# Side-chain replacements in a nanobody against a Methylobacterium YdcH family protein

The target is a YdcH family protein from an unclassified Methylobacterium.

Target sequence, possibly one domain of the protein: MSHVPHELANEFPDQGGRIQALRQADGRFAALVERYHTINRAVHRMEARIEPVSDETERAARLERLRLKDEIARWLDAAPRGRQGAELAGH

Starting nanobody, numbered sequentially along the chain: EVQLVESGGGLVQAGESLRLSCAASGSIFDIMVVGWYRQPPGKQREGVAAITRSGITAYAESVKGRFAISKANAKNTVYLQMNSLRPEDTAVYYCKVIAADDDYWGQGTQVTVSS

Backbone model:
């Protein structure tokens, strides 16, 4: 059982269905989601202090995770919306 | 399994430049972050610079403006350009690759900067 912070379900509450649908529809998005999972696991190994990493490495890895999250958010905002998000899509 | 090879070290005079390379073997699709570290004589290993898969960089304050980390995606190689070298930059320089399942260290390359 994993208690990994920053999983996509936690970062995008109630958007699991949209994420899964877009993953199936577009291989570029599927690859993006996989890169997010991979960097998130790497950050958690750093936080667990299994091996020493520099402050520079940890900071760069966290920024990469944030960049990937922001890119995922942009894909979700750009995708055709079903009823789920249309009324609440305020900017 | 990742195997790392550093190169480009050597003896230079203060003010000169060196370019270090770190090449990873095999088809490595899980590399997320590559870092350069150094161990000065008689001191603990310290971080120098890091670069992510997407090209985000970070630097130790002592090398900002003098060192530049970069990568060549087609060659699966990471570089450390070291300009305006000082005697205190003398160290064994290591690359470290952080992959999805494990982390790997290179063997190190000696950089010596004489005054």
């Amino acid at each position: 059982m994993s208690h990994v912070p920053h999983e996509l379900a936690n970062e995008f509450p109630d958007q699991g269905g949209r994420i899964q649908a877009l993953r199936q529809a577009d291989g570029r998005f599927a690859a993006l989601v996989e890169r997010y999972h991979t960097i998130n696991r790497a950050v958690h190994r750093m936080e667990a202090r299994i091996e020493p990493v520099s402050d520079e490495t940890e900071r760069a890895a966290r920024l990469e995770r944030l960049r990937l999250k922001d890119e995922i958010a942009r894909w979700l905002d750009a995708a055709p919306r079903g009823r789920q998000g249309a009324e609440l899509a305020g900017h | 399994e990742v195997q790392l090879v550093e190169s480009g070290g050597g003896l230079v005079q203060a003010g000169e430049s060196l370019r270090l390379s770190c090449a990873a073997s095999g088809s490595i699709f899980d590399i997320m972050v590559v870092g350069w570290y150094r161990q000065p004589p008689g001191k603990q290993r310290e971080g120098v610079a890091a670069i992510t898969r997407s090209g985000i960089t970070a630097y130790a304050e002592s090398v900002k403006g003098r060192f530049a980390i970069s990568k060549a995606n087609a060659k699966n190689t990471v570089y450390l350009q070291m300009n305006s070298l000082r005697p205190e930059d003398t160290a064994v320089y290591y690359c470290k690759v952080i992959a999805a399942d494990d982390d790997y260290w290179g063997q190190g390359t000696q950089v010596t900067v004489s005054s």

All structures and effects on binding come from computation, so they are presumably reasonable estimates but are not measurements.

## M32→W and S54→Q

Against the target, M32→W with S54→Q makes for a far worse predicted binder than the starting design, which remains the incumbent. The binder's M32, in CDR1, rests against target T38 and I39, while its S54, in CDR2, hydrogen-bonds to target E64 and R67. The candidate cannot be placed reliably on the target. Both new side chains are larger, so crowding at either site is a possible cause.

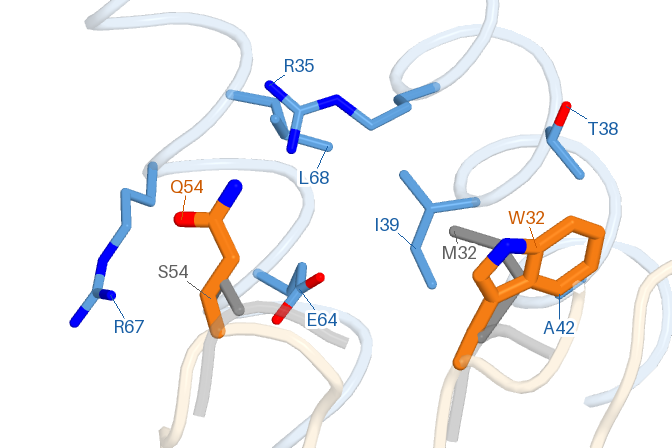
M32→W and S54→Q are shown near target T38, I39, E64 and R67, with old side chains in gray, new ones in orange and target residues in blue. Each close-up shows one of several predicted models, with close polar atoms joined by dashes; the description keeps to bonds found in a majority of the models.

## D102→G and D103→F

For D102→G with D103→F, the prediction is enhanced binding, and this candidate becomes the incumbent. In the binder's CDR3, position 102 has no lasting contact before or after. D103 forms a salt bridge with target R45 but also lies against the like-charged target E51. Phenylalanine gives up the bridge and keeps the E51 contact without the repulsion. That trade may explain the gain, though the two replacements are not separated.

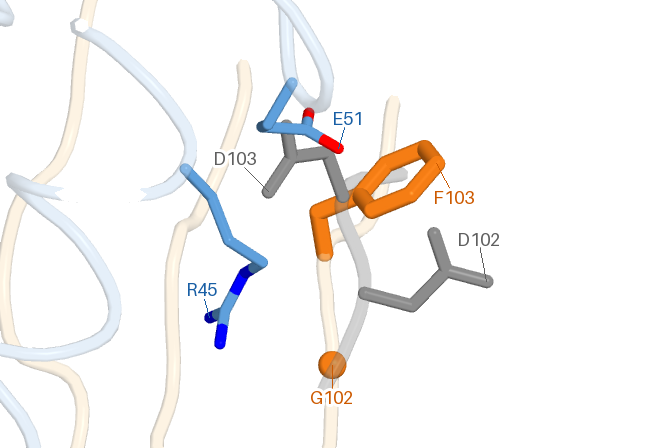
D103→F and D102→G are shown with target R45 and E51.

## S54→G

S54→G is predicted to be roughly affinity-neutral and is not retained. The incumbent's serine hydrogen-bonds to target E64 and touches target R67. Glycine loses the R67 contact but bonds to E64 through the backbone, which suggests that this CDR2 position can do its job without a side chain.

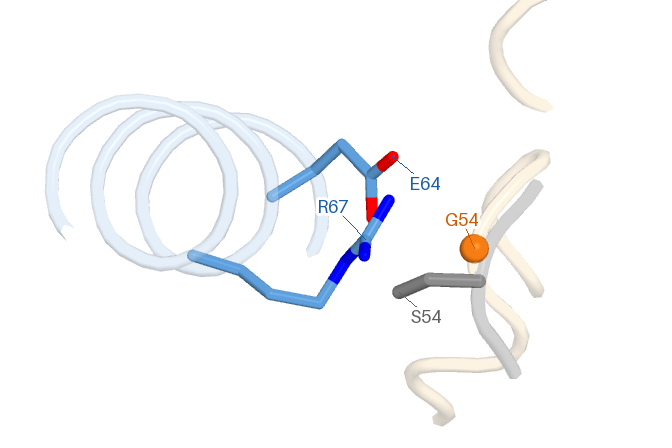
S54→G is shown with target E64 and R67.

## R53→E, I56→R and F103→Y

R53→E, I56→R and F103→Y yield a binder expected to grip the target far less firmly than the incumbent, which stays. Binder E53 turns a like-charge approach to target R35 into a salt bridge, but meets a new like charge in target E64. Binder R56 keeps the isoleucine's contact with target L63 and loses the one with R67. Binder Y103 stays against target E51 and adds a hydrogen bond to R45. The new polar bonds evidently fail to offset the costs, which cannot be assigned to one replacement.

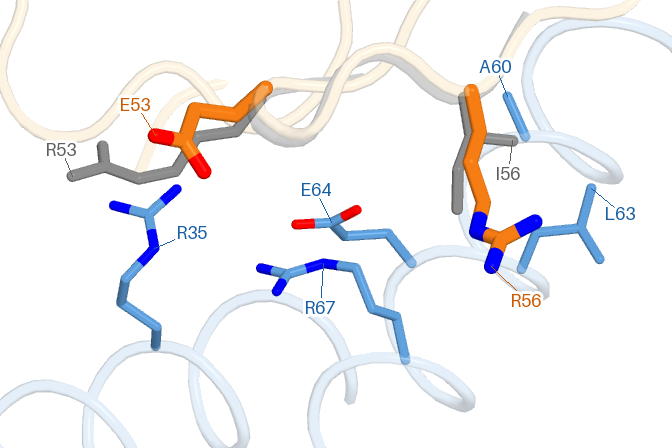
R53→E and I56→R are shown with target R35, L63, E64 and R67.

## T52→K, S54→L and I56→P

When introduced together, T52→K, S54→L and I56→P severely impair predicted binding, and the incumbent stands. These CDR2 positions originally cover target A60, L63, E64 and R67, with binder T52 and S54 both hydrogen-bonding to E64. No dependable bound arrangement emerges for the candidate. Added bulk, the loss of both hydroxyls and proline's constraint on the backbone could each contribute.

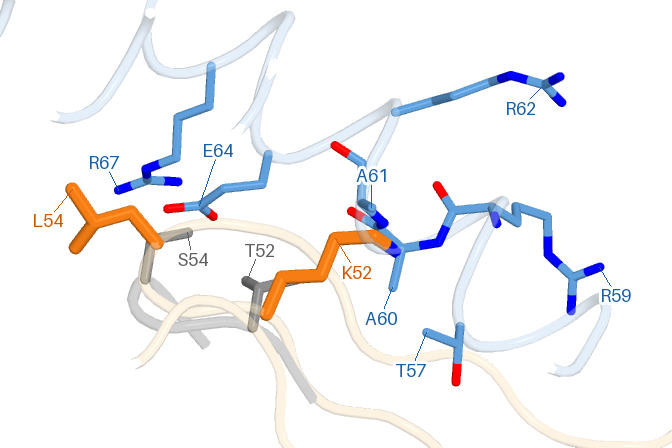
T52→K and S54→L, with the variant laid onto the earlier design's pose, are shown near target A60, A61, E64 and R67.

## K96→N

K96→N makes for an essentially unchanged binder in the prediction, so lysine is kept. At the base of CDR3, it forms a salt bridge with target E51 and a hydrogen bond to the backbone of target P52. The shorter asparagine holds no persistent contact. The lysine's bonds may be worth little overall because water competes for the same polar groups.

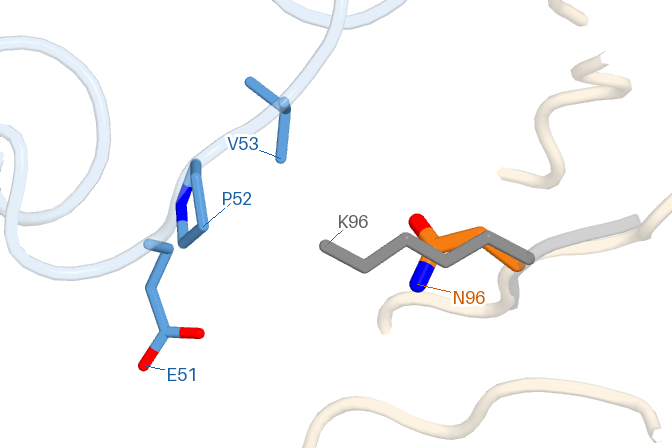
K96→N is shown with target E51, P52 and V53.

## V33→S

The predicted call on V33→S is reduced binding, and the incumbent is unchanged. The binder's CDR1 valine sits against target A61, whereas serine only grazes target T57. New contacts from binder M32 to target A42 and binder I56 to target E64 do not compensate. The small, nonpolar A61 probably favors a partner of valine's shape and hydrophobicity.

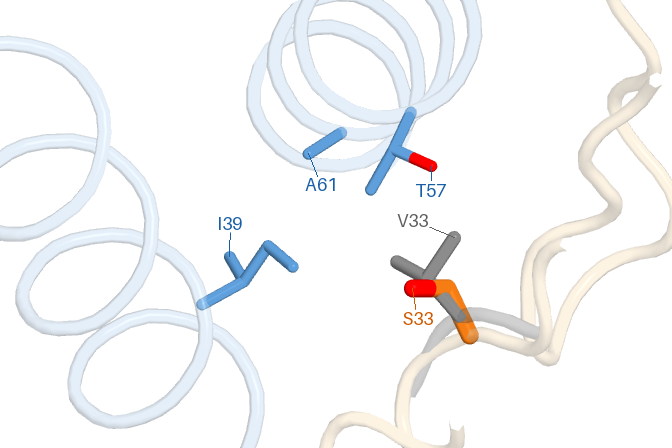
V33→S is shown with target I39, T57 and A61.

## F103→L

F103→L is computed to be affinity-reducing and is discarded. Leucine does not maintain the phenylalanine's contact with target E51. Elsewhere, binder A50 and A60 lose their contacts with target E56, while binder S54 gains a backbone hydrogen bond to target E64. Hydrophobicity alone seems insufficient at this CDR3 position, where the reach and flat face of the ring may matter.

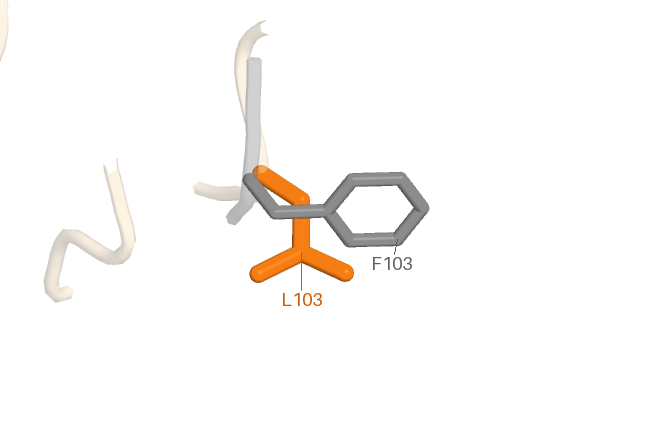
F103→L is shown with the old binder laid onto the new pose and no target residue close enough to be drawn.

## A58→V

A58→V yields a binder predicted to hold the target more firmly, and it becomes the incumbent. In CDR2, alanine touches only target E56, while valine also reaches target R59 and A60. Binder I98 gains a contact with target T57 as binder A50 loses its own, and the backbone hydrogen bond from binder A60 to target E56 disappears. The added methyl groups probably fill spare room along the target helix, outweighing these losses.

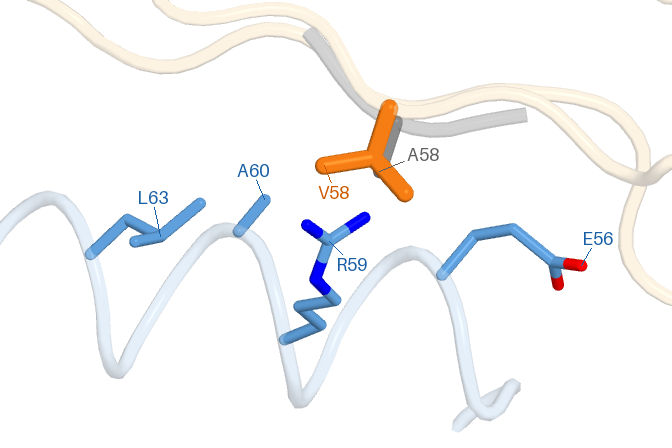
A58→V is shown with target E56, R59, A60 and L63.

## S54→E and Y59→D

Introducing S54→E with Y59→D impairs modelled binding, so neither is carried forward. Binder E54 gains a salt bridge with target R67 but loses the serine's hydrogen bond to target E64. Binder position 59 only brushes target E56 as either residue. Both replacements put negative charge near target glutamates, which may cost more than the bridge returns.

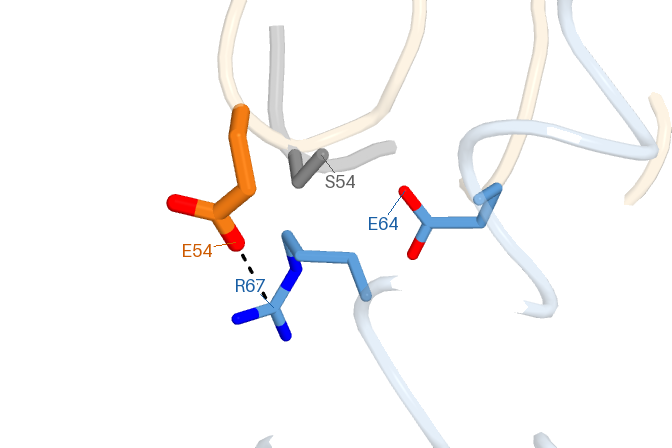
S54→E is shown with target E64 and R67.

## R53→V

Against the target, R53→V makes for a binder of about the same predicted strength, and the incumbent stays. The CDR2 arginine lies against the like-charged target R35. Valine leaves R35 and makes only slight contact with target E64, while binder I98 loses target T57. Relief from repulsion may roughly cancel the lost packing.

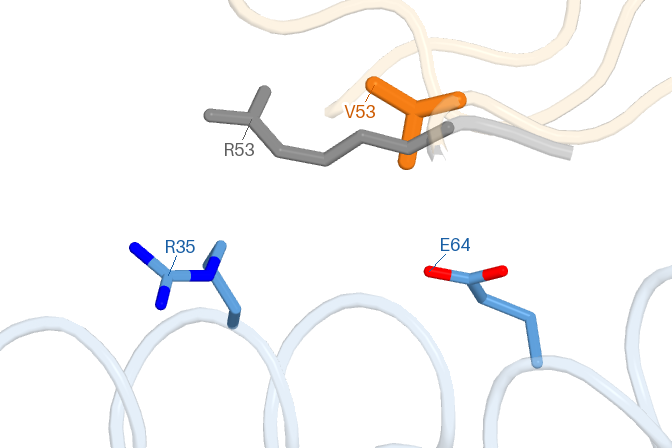
R53→V is shown with target R35 and E64.

## D30→Q, S54→W and F103→N

For D30→Q, S54→W and F103→N, the prediction is sharply reduced binding, and the candidate is dropped. In the incumbent, D30 of CDR1 has no stable contact, S54 meets target E64 and R67, and F103 meets target E51. The candidate's position on the target is unresolved. Bulk at binder position 54 and loss of the ring at 103 are both plausible causes, but neither is isolated here.

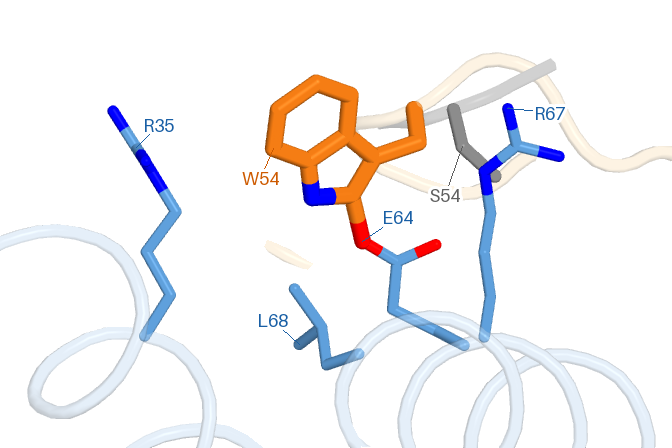
S54→W is shown with target R35, E64, R67 and L68.

## T52→I and I98→T

T52→I with I98→T is predicted to be strongly affinity-reducing, leaving the incumbent in place. Binder T52 contacts target A60 and hydrogen-bonds to E64, while I98, in CDR3, lies against target M46 and T57. No credible complex is obtained. The pair removes a hydroxyl beside a carboxylate and adds one beside a methionine, so both sites may be chemically mismatched.

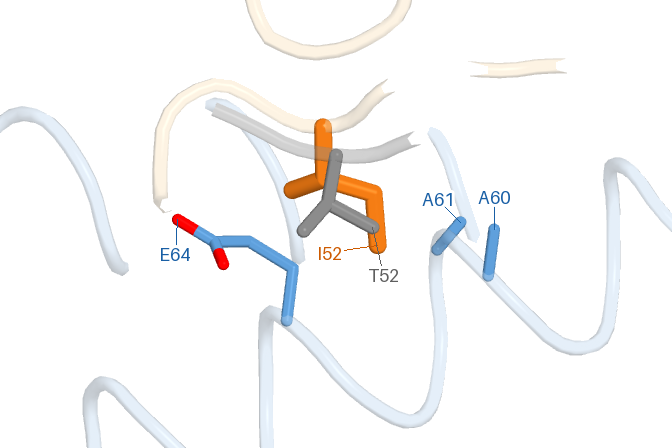
T52→I is shown with target A60, A61 and E64.

## A50→V and I98→P

A50→V and I98→P yield a binder expected to grip less firmly than the incumbent, and neither is kept. In CDR2, valine extends the alanine's contact with target E56 to T57 and A60, and binder S54 gains a backbone hydrogen bond to target E64. Proline, however, loses the isoleucine's hold on target M46 and T57. That loss or a constrained CDR3 backbone may dominate, though the valine could also be at fault.

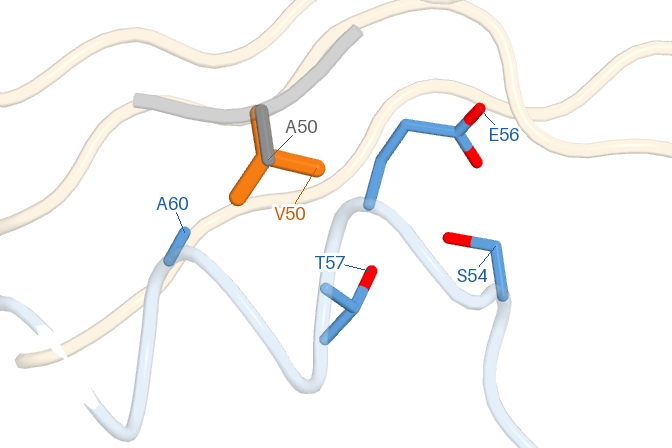
A50→V is shown with target S54, E56, T57 and A60.

## I56→K

When introduced into this binder, I56→K weakens predicted binding, so isoleucine stays. It spans target L63 and R67, whereas lysine scarcely reaches L63. Binder T52 and S54 both lose their hydrogen bonds to target E64. Binder R53 loses its packing against target R35 and nears the like-charged R67, while binder V33 gains target A60. A positive charge in place of a nonpolar side chain beside R67 apparently unsettles much of CDR2.

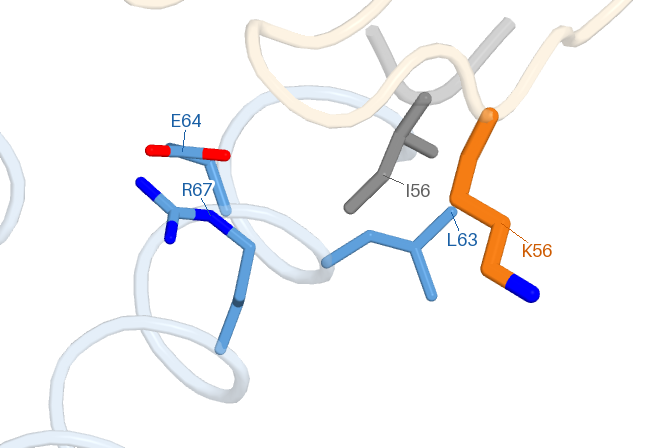
I56→K is shown with target L63, E64 and R67.

## T52→S, S54→G and I98→V

T52→S, S54→G and I98→V together make for a better predicted binder, which becomes the incumbent. Binder S52 gives up target A60 but keeps the hydrogen bond to E64, and G54 bonds to E64 through the backbone while losing R67. Binder V98 retains target M46 and releases T57.

Elsewhere, binder D30 gains a salt bridge with target R35, binder V33 reaches target A60, and binder F103 reaches target A42. The smaller side chains may let the nanobody settle closer. S54→G alone was about neutral in an earlier incumbent, so the gain probably involves the other replacements or the combination.

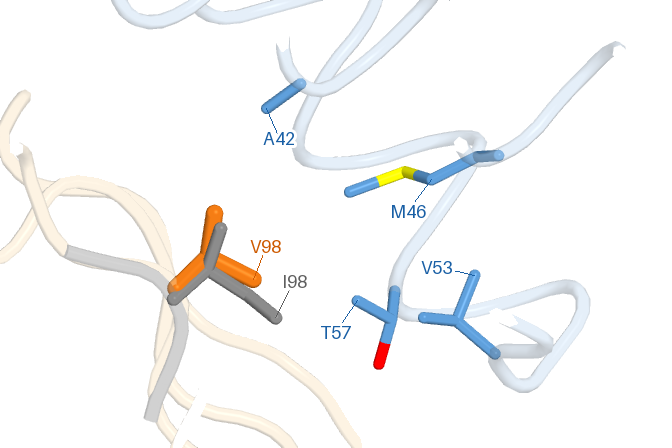
I98→V is shown with target A42, M46, V53 and T57.

## V33→I and S52→V

The predicted call on V33→I with S52→V is greatly reduced binding, and the incumbent holds. Binder I33 keeps target A61 but trades A60 for T57, and binder M32 gains target T38. Binder V52 touches target A60 and E64 but cannot form the serine's hydrogen bond. Binder G54 also loses its bond to E64, and framework Y37 loses one to target S54. Extra bulk may displace the binder and leave E64 short of polar partners.

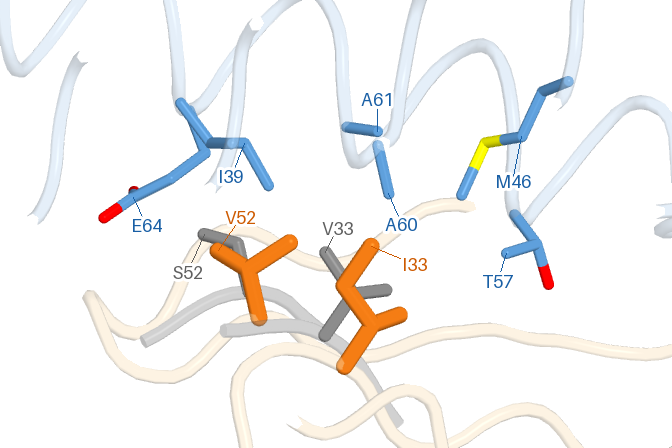
V33→I and S52→V are shown with target T57, A60, A61 and E64.

## V33→T, R53→F and I56→Y

V33→T, R53→F and I56→Y are together predicted to lower affinity steeply and are not adopted. Binder T33 only skims target T57, A60 and A61, replacing the valine's firmer contact with both alanines. Binder F53 leaves target R35 for glancing contacts with E64 and R67, and binder D30 loses its salt bridge to R35. Binder Y56 preserves the contacts with target L63 and R67. Polarity at position 33 may contribute, as with serine, but the causes are not separated.

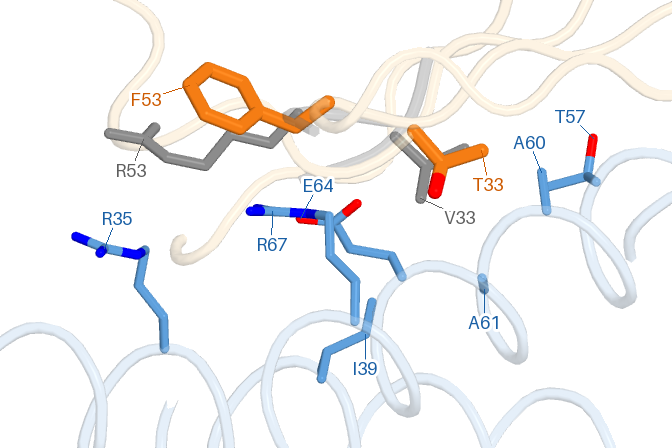
V33→T and R53→F are shown with target R35, A60, A61, E64 and R67.

## The final design and the target's preferences

The best design carries T52→S, S54→G, A58→V, I98→V, D102→G and D103→F. It is predicted to bind far better than the starting nanobody, with a confidently modelled interface.

Final sequence: EVQLVESGGGLVQAGESLRLSCAASGSIFDIMVVGWYRQPPGKQREGVAAISRGGITVYAESVKGRFAISKANAKNTVYLQMNSLRPEDTAVYYCKVVAADGFYWGQGTQVTVSS

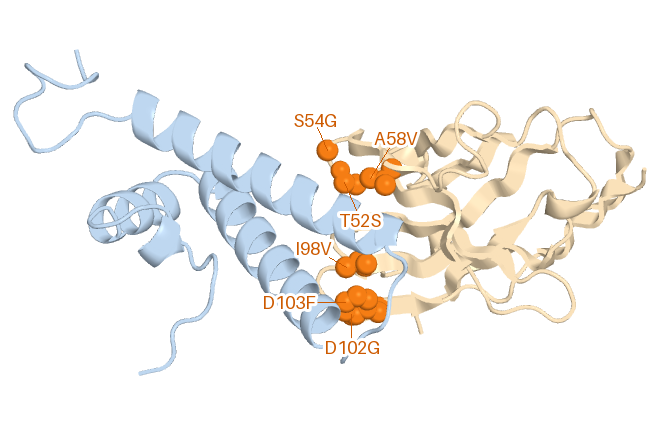
The whole final complex is shown with the target in pale blue, the binder in pale orange and the side chains that differ from the start as orange spheres.

The predictions favor compact nonpolar side chains along the target helix that runs from E56 to R67. Binder V33 covers target A60 and A61, V58 covers E56, R59 and A60, and I56 covers L63 and R67. Target E64 is best served by small hydrogen-bonding partners: a hydroxyl at binder position 52 and glycine or serine at 54.

On the target's other contacted helix, the favored design sets binder V98 against M46 and the ring of F103 against A42 and M46, as well as the adjoining loop residue E51. Binder M32 and D30 meet target I39 and R35, and framework Y37 bonds to target S54 and T57, though none of these three is tested alone. Binder R53 and K96 can each be replaced with little predicted effect.

The predictions disfavor a polar residue at binder position 33, a positive charge at 56 and leucine in place of the ring at 103. Every candidate with a larger side chain at 52 or 54 also fares worse, although always alongside other replacements. Overall, close fit and preserved hydrogen bonds to target E64 appear to count for more than added salt bridges.